# Refining a minibinder against a bacterial HEPN domain protein

The binder covers a largely helical surface of a bacterial HEPN domain-containing protein, where aromatic and aliphatic side chains lie among charged residues and short loops. It is an 81-residue minibinder whose third helix supplies most of the starting contacts.

Target sequence: MREVPLEEAGWMLARVWLTAMEQAARDFHGTRPWKFCNRAYEYATEEFLRVLEDEYGLRARKGNSIKEAVESYIELGVKAGLFKDASQFELKEVRPSKLEVKVALCPYVESCKDLLEKGFTLRDLTCPRIGCFRAAVKLLANIDCHSIVTGLRLGEGCEGVIERV

Starting binder: HSSSSDDDAAQLLSLFMRFLASGNEEDAKELRALLRKMLREAIREAQEDDEDSEETQPMAEVLMHMMGFVKAFVEHLHHHH

Here is the predicted structure of the unmutated complex.
């Protein structure tokens, strides 16, 4: 059996599991799987924050706005090695209740392309990365938001919005 | 000197495929336990070796996201039994 390099295994898992889970969520919710997936992203972010604090003494600072919470999460992710650096994210606060996000590098770009080819629309996508930003806003700023994917461009990354409910 | 993490990666793929096929709670719990173990290792390696941090970054994030989905799936099963 050929050994799979760790980075290659991670990209393969990202493609396989996300595609499978989004299709399953669609089967349960039609074209709106976000209730299930958003809860999944909340669980993921909660566990990540807990592991970092408990095991490494790394604690995300609380924020008072959508943008501050997302910045805090990104800073923590960089410290923890989730993200190479913060420059892959561009945050534009259109207004206090609405944050536009651009992501230059995303482990899920190929999975999202596969889902679009299978008939999903951009708003059907629940994007774990932008979805975890939404989860971080809830956890670090206590602000309820929705998130949507607004663009996906091969080689340029993806775009989304996080907006207060 | 990463034979333990290579074994874990192969086991993760096997458990993930089994979980997809079975959908049962026992497979989900086993998968979640391995995911948590691997996430801790990936974070630790990223903290200790700056030259190799690029190799572990996508894995740590993917592992984090997978843990959340597995937990949400278990919650879904409890509502549909």
């Amino acid at each position: 059996m050929r050994e799979v390099p760790l980075e290659e295994a991670g990209w393969m898992l990202a493609r396989v599991w996300l595609t499978a889970m989004e299709q399953a969520a669609r089967d349960f919710h039609g074209t709106r799987p976000w209730k299930f997936c958003n809860r999944a992203y909340e669980y993921a972010t909660e566990e990540f924050l807990r592991v970092l604090e408990d095991e490494y003494g790394l604690r995300a600072r609380k924020g008072n706005s959508i943008k501050e919470a997302v910045e805090s999460y990104i800073e923590l992710g960089v410290k923890a090695g989730l993200f190479k650096d913060a420059s892959q994210f561009e945050l534009k606060e259109v207004r206090p209740s609405k944050l536009e996000v651009k992501v230059a590098l995303c482990p899920y770009v190929e999975s999202c392309k596969d889902l679009l080819e299978k008939g999903f629309t951009l708003r059907d996508l629940t994007c774990p990365r932008i979805g975890c930003f939404r989860a971080a806003v809830k956890l670090l700023a206590n602000i309820d938001c929705h998130s949507i994917v607004t663009g996906l461009r091969l080689g340029e990354g993806c775009e989304g919005v996080i907006e207060r409910v | 000197h990463s034979s333990s993490s290579d074994d874990d990666a192969a086991q993760l793929l096997s458990l993930f495929m089994r979980f997809l096929a079975s959908g049962n709670e026992e497979d989900a719990k086993e998968l979640r336990a391995l995911l948590r173990k691997m996430l801790r290792e990936a974070i630790r390696e990223a903290q200790e070796d700056d030259e190799d941090s690029e190799e572990t970054q996508p894995m740590a994030e993917v592992l984090m996201h997978m843990m959340g989905f597995v937990k949400a799936f278990v919650e879904h099963l409890h509502h549909h039994h």

All structures here are computer models, and their effects on binding are calculated rather than measured. Each mutant is built on the incumbent, the best design so far, and compared with it. Mutations always refer to the binder.

## 1. V62A/M66I

In helix 3, Val62 rests against the target's Ala14, Trp17 and Tyr108, and Met66 also touches Trp17. The pair of mutations is predicted to impair binding severely, so the starting design stays.

No reliable bound structure emerges. Shortening one side chain and branching the other may spoil the fit around Trp17, but their effects cannot be separated.

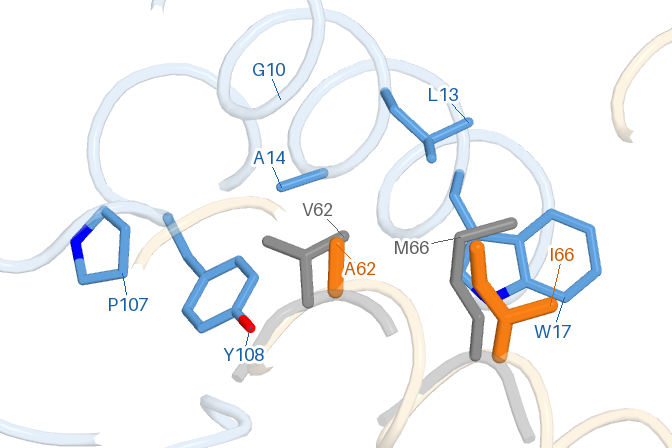
V62A/M66I near target Ala14, Trp17 and Tyr108, with old side chains gray, new ones orange and target residues blue. Here and below, any dashes link polar atoms that lie close in one sampled model; the description keeps to bonds found in a majority of the models.

## 2. P58V/M64F

Also in helix 3, Pro58 touches the target's Trp11, while Met64 contacts its Ala44, Thr45, Phe48 and Tyr73. This mutant is a better predicted binder and becomes the incumbent.

Val58 keeps Trp11 and adds the target's Gly10 and Pro107, while Phe64 lies against its Glu47, Phe48 and Leu82. Either broader nonpolar contact at position 58 or an aromatic ring beside Phe48 could account for the gain.

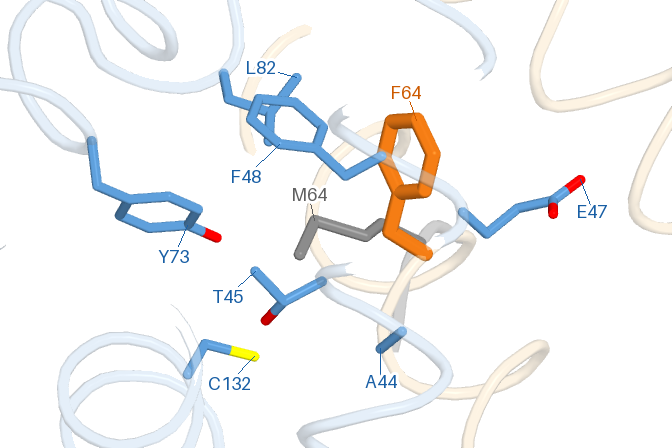
M64F among target Ala44, Glu47, Phe48 and Leu82.

## 3. Q57E/F73L

Gln57 lies along the target's Gly81, Leu82 and Lys84, hydrogen bonding to the Lys84 backbone. Phe73, further along helix 3, touches target Met21 and Phe36. Predicted binding is reduced, and neither mutation is kept.

Glu57 retains its neighbours but loses the hydrogen bond, and Leu73 reaches only Phe36. Either loss might be responsible.

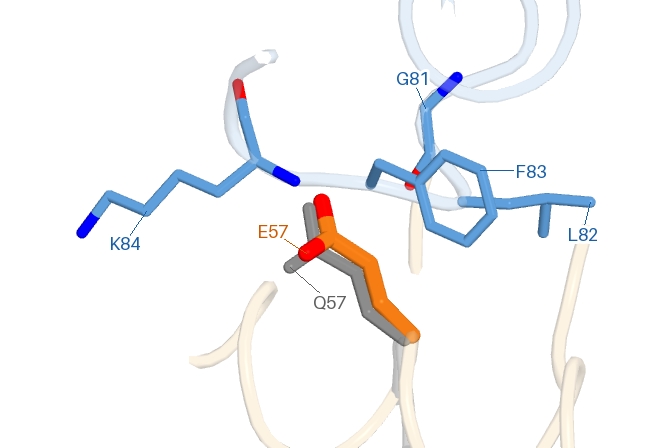
Q57E beside target Gly81, Leu82 and Lys84.

## 4. E55W/F73Y

Glu55, early in helix 3, touches the target's Glu7, and Phe73 contacts its Met21 and Phe36. Predicted binding is essentially unchanged, so the incumbent stands.

Trp55 extends to target Gly10 and Trp11, while Tyr73 trades Met21 for target Phe28. A few contacts come and go elsewhere. Touching more of the target does not automatically bring a predicted gain.

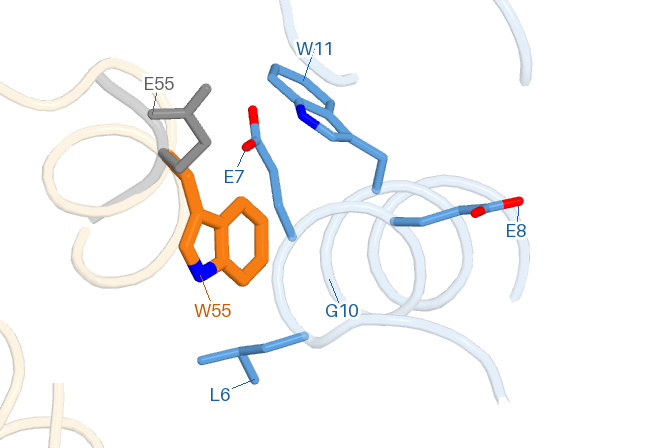
E55W near target Glu7, Gly10 and Trp11.

## 5. F16M/A72E

Phe16 in helix 1 leans on the target's Trp17 and Met21. Ala72 in helix 3 sits against its Phe36, Ala40 and Tyr43. The mutant is a far poorer predicted binder and is discarded.

Met16 keeps only Trp17. Glu72 forms a salt bridge with target Arg39, but binder Glu75 loses its hydrogen bond to Tyr43. The missing ring, or a bulky charge in a snug nonpolar site, may outweigh the new bridge.

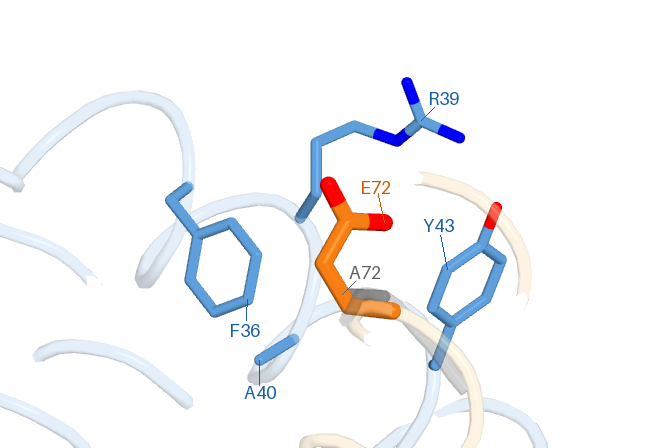
A72E among target Phe36, Arg39, Ala40 and Tyr43.

## 6. F69L

Phe69 in helix 3 nestles among the target's Trp17, Leu18, Met21, Phe36, Cys37, Ala40 and Tyr41. Leucine is predicted to weaken binding, so phenylalanine stays.

Leu69 reaches only Trp17, Met21 and Ala40. Because this mutation comes alone, it is especially informative: hydrophobicity is apparently not enough, and the pocket seems to favor a large, flat ring.

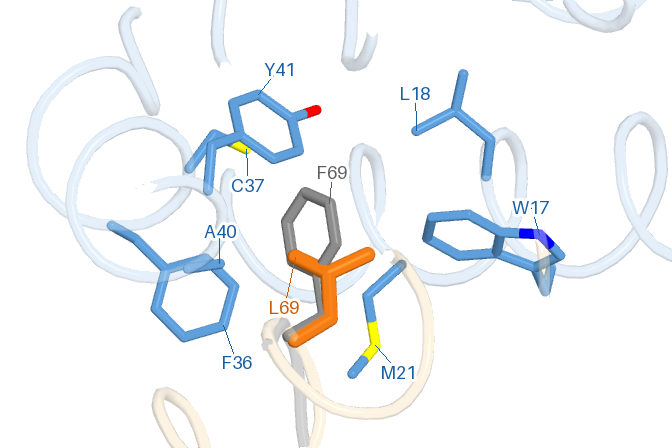
F69L among target Trp17, Met21, Phe36, Ala40 and Tyr41.

## 7. A10R/E61D

Ala10 in helix 1 has no lasting target contact, while Glu61 in helix 3 forms a salt bridge with target Arg129. Together the mutations are predicted to improve binding, and both are carried forward.

Arg10 only grazes the target's Glu3 and Val4. Asp61 preserves the bridge and now touches and hydrogen bonds to target Tyr108. The shorter acid may suit both partners, though a contribution from Arg10 cannot be excluded.

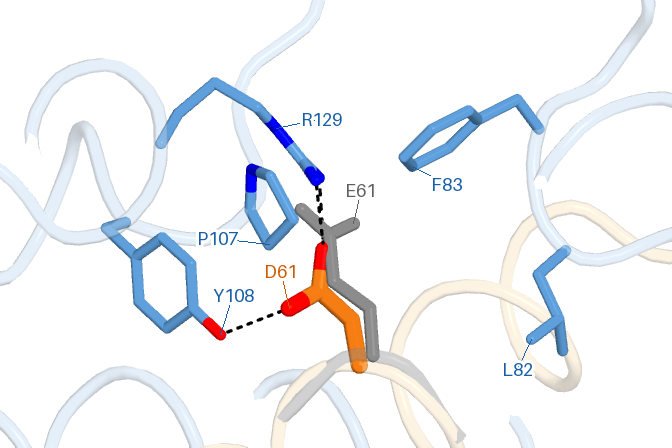
E61D beside target Tyr108 and Arg129.

## 8. F69Q/F73Y

In the incumbent, Phe69 touches the target's Trp17, Met21 and Phe36, and Phe73 touches its Phe28 and Phe36. Predicted binding is sharply reduced, and the mutant is dropped.

Its placement on the target is too uncertain to assign contacts. Since Tyr73 was tolerated in mutant 4, suspicion falls on Gln69, which offers a polar amide to a hydrophobic pocket.

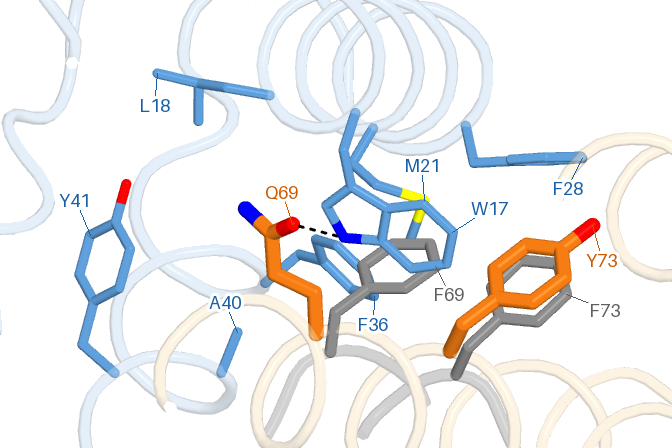
F69Q/F73Y near target Trp17, Met21, Phe28 and Phe36.

## 9. A46K/F69N

Ala46 in helix 2 brushes the target's Ala80, Gly81 and Leu82, while Phe69 occupies the pocket by target Trp17, Met21 and Phe36. The combination is predicted to weaken binding greatly and is set aside.

Again there is no dependable complex to inspect. Small, polar asparagine is probably a poor substitute for the ring, although the lysine may also contribute.

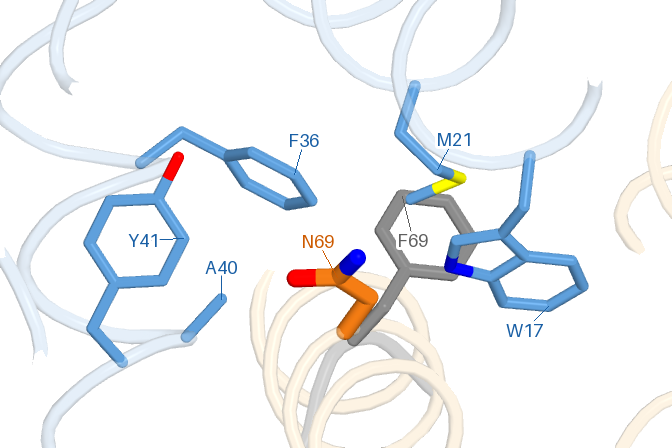
F69N near target Trp17, Met21 and Phe36.

## 10. F16H/E54K

Phe16 now contacts the target's Trp17 and Ala20, and Glu54 in helix 3 touches its Trp11. This is a much poorer predicted binder, leaving the incumbent in place.

His16 loses Ala20, while Lys54 keeps Trp11 and adds target Leu105. As in mutant 5, replacing Phe16 accompanies a large predicted loss. That suggests its nonpolar ring matters, but the charge reversal at position 54 could also be costly.

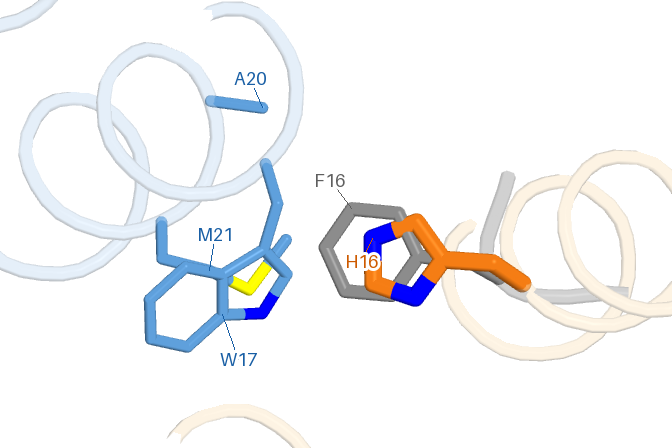
F16H beside target Trp17, Ala20 and Met21.

## 11. L39R

Leu39 in helix 2 makes no persistent contact with the target. Arginine here is predicted to strengthen binding, giving a new incumbent.

Binder Arg39 forms a salt bridge with target Glu47, which plausibly outweighs repulsion from the nearby target Arg50. Other contacts also shift: binder Glu55 gains a hydrogen bond to the target's Gly10 backbone, while binder Arg40 loses its bridge to target Glu55.

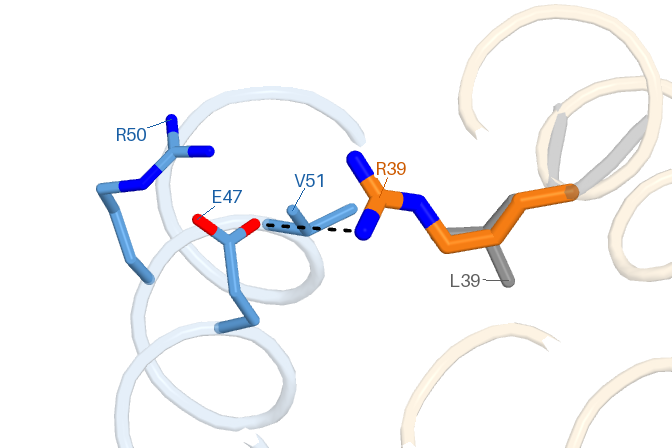
L39R near target Glu47, Arg50 and Val51.

## 12. A46M/F69L

Ala46 skims the target's Gly81 and Leu82, and Phe69 contacts its Trp17, Met21 and Phe36. The mutations are predicted to impair binding heavily and are not retained.

Met46 settles against Gly81 and Leu82, but Leu69 exchanges Phe36 for target Ala40. Leucine was already unfavorable alone, so it likely explains part of the loss. Methionine's own effect remains unknown.

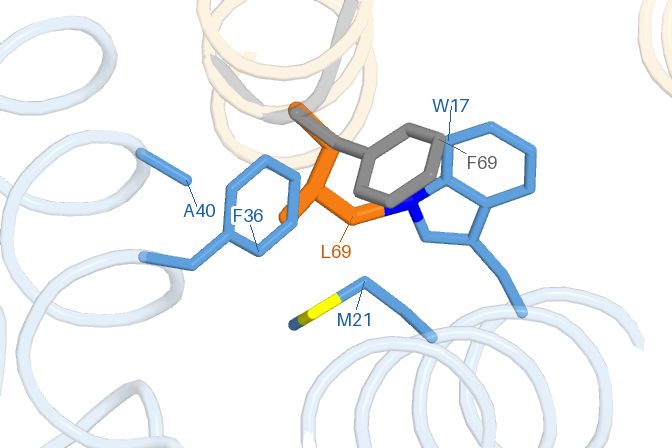
F69L among target Trp17, Met21, Phe36 and Ala40.

## 13. A46I

Ala46, with its slight contact to target Gly81 and Leu82, now changes alone. Predicted binding is improved, and Ile46 joins the incumbent.

Isoleucine rests against Gly81, and its larger nonpolar side chain probably fills space that alanine left open. Binder Val62 regains contact with target Tyr108. Binder Gln57 loses its hydrogen bond to target Lys84, which suggests that bond is dispensable.

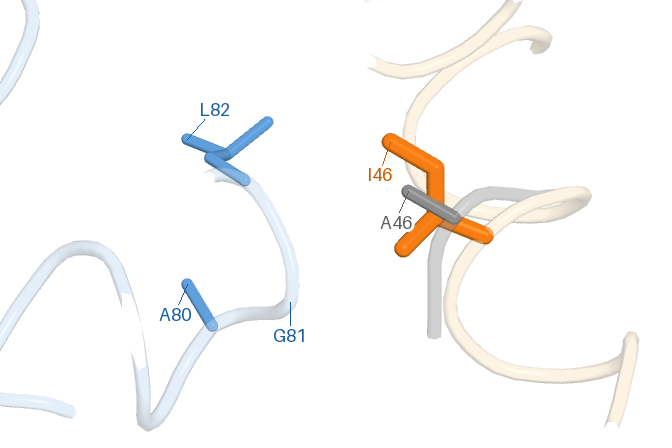
A46I beside target Ala80, Gly81 and Leu82.

## 14. D52L

Asp52 lies in the loop before helix 3, without a consistent target partner. With leucine, predicted binding is about the same, and aspartate stays.

Leu52 makes only glancing contact with target Gly81, probably burying too little surface to matter.

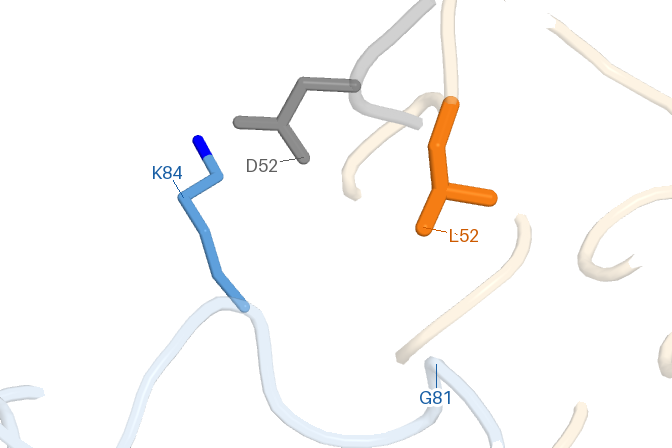
D52L near target Gly81 and Lys84.

## 15. E55I/E75K

Binder Glu55 now hydrogen bonds to the backbone of the target's Glu8, Ala9 and Gly10, and to its Trp11. Glu75, late in helix 3, forms a salt bridge with target Arg39 and hydrogen bonds to target Tyr43. The mutant is a far poorer predicted binder and is passed over.

Ile55 touches Gly10 and Trp11 but makes none of those hydrogen bonds. Lys75 keeps Tyr43 while placing a positive charge beside Arg39. That repulsion is a likely cost. The role of Ile55 is less clear, since tryptophan was tolerated there in an earlier design.

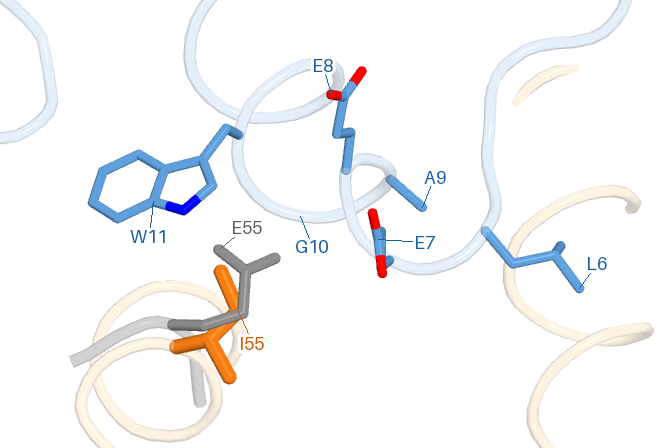
E55I near target Glu8, Ala9, Gly10 and Trp11.

## 16. A72V/E75Q

Ala72 fits against the target's Phe36, Arg39, Ala40 and Tyr43, with Glu75 engaging the same arginine and tyrosine. Predicted binding is greatly reduced, so the incumbent remains.

Val72 keeps the same neighbours, and Gln75 retains the Tyr43 hydrogen bond but loses the salt bridge. The missing charge, crowding by the branched valine, or both may explain the drop.

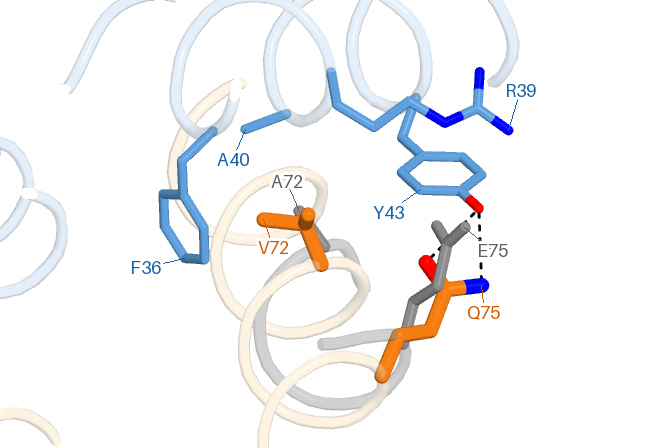
A72V/E75Q against target Phe36, Arg39, Ala40 and Tyr43.

## What this target wants from a binder

The best design is mutant 13, carrying A10R/L39R/A46I/P58V/E61D/M64F. It is a far better predicted binder than the start, with a confidently modelled interface.

Final binder: HSSSSDDDARQLLSLFMRFLASGNEEDAKELRALLRKMRREAIREIQEDDEDSEETQVMADVLFHMMGFVKAFVEHLHHHH

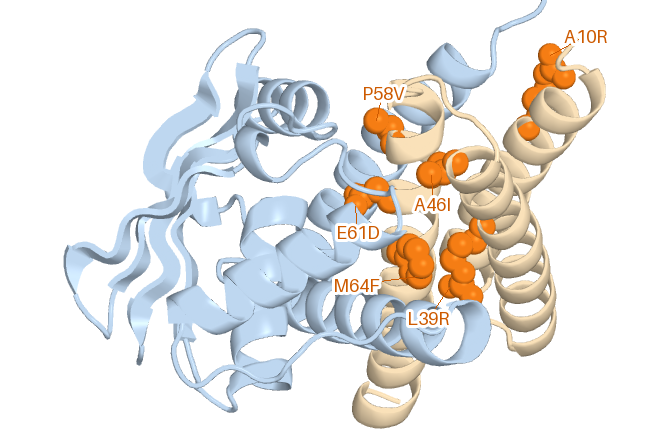
The final complex, with the target pale blue, the binder pale orange and side chains that differ from the start as orange spheres.

The predictions favor a nonpolar face on helix 3. The clearest preference is for phenylalanine at position 69, against target Met21 and Phe36. They also favor keeping Val58, Val62, Phe64 and Met66, an aromatic ring at 73, small Ala72 and helix 1's Phe16, although these were only changed in pairs.

Around that core, the predictions favor complementary charges: binder Arg39 facing target Glu47, Asp61 facing target Arg129 and Tyr108, and Glu75 facing target Arg39. Isoleucine at 46 suits the target's Gly81 loop. Arg39 and Ile46 have the most direct support, since each improves predicted binding alone.

The predictions disfavor smaller or polar residues at 69 and, less certainly, replacing Phe16, enlarging Ala72, or removing the negative charge at 75. A hydrophobic residue that merely brushes the target, as at position 52, offers no predicted benefit.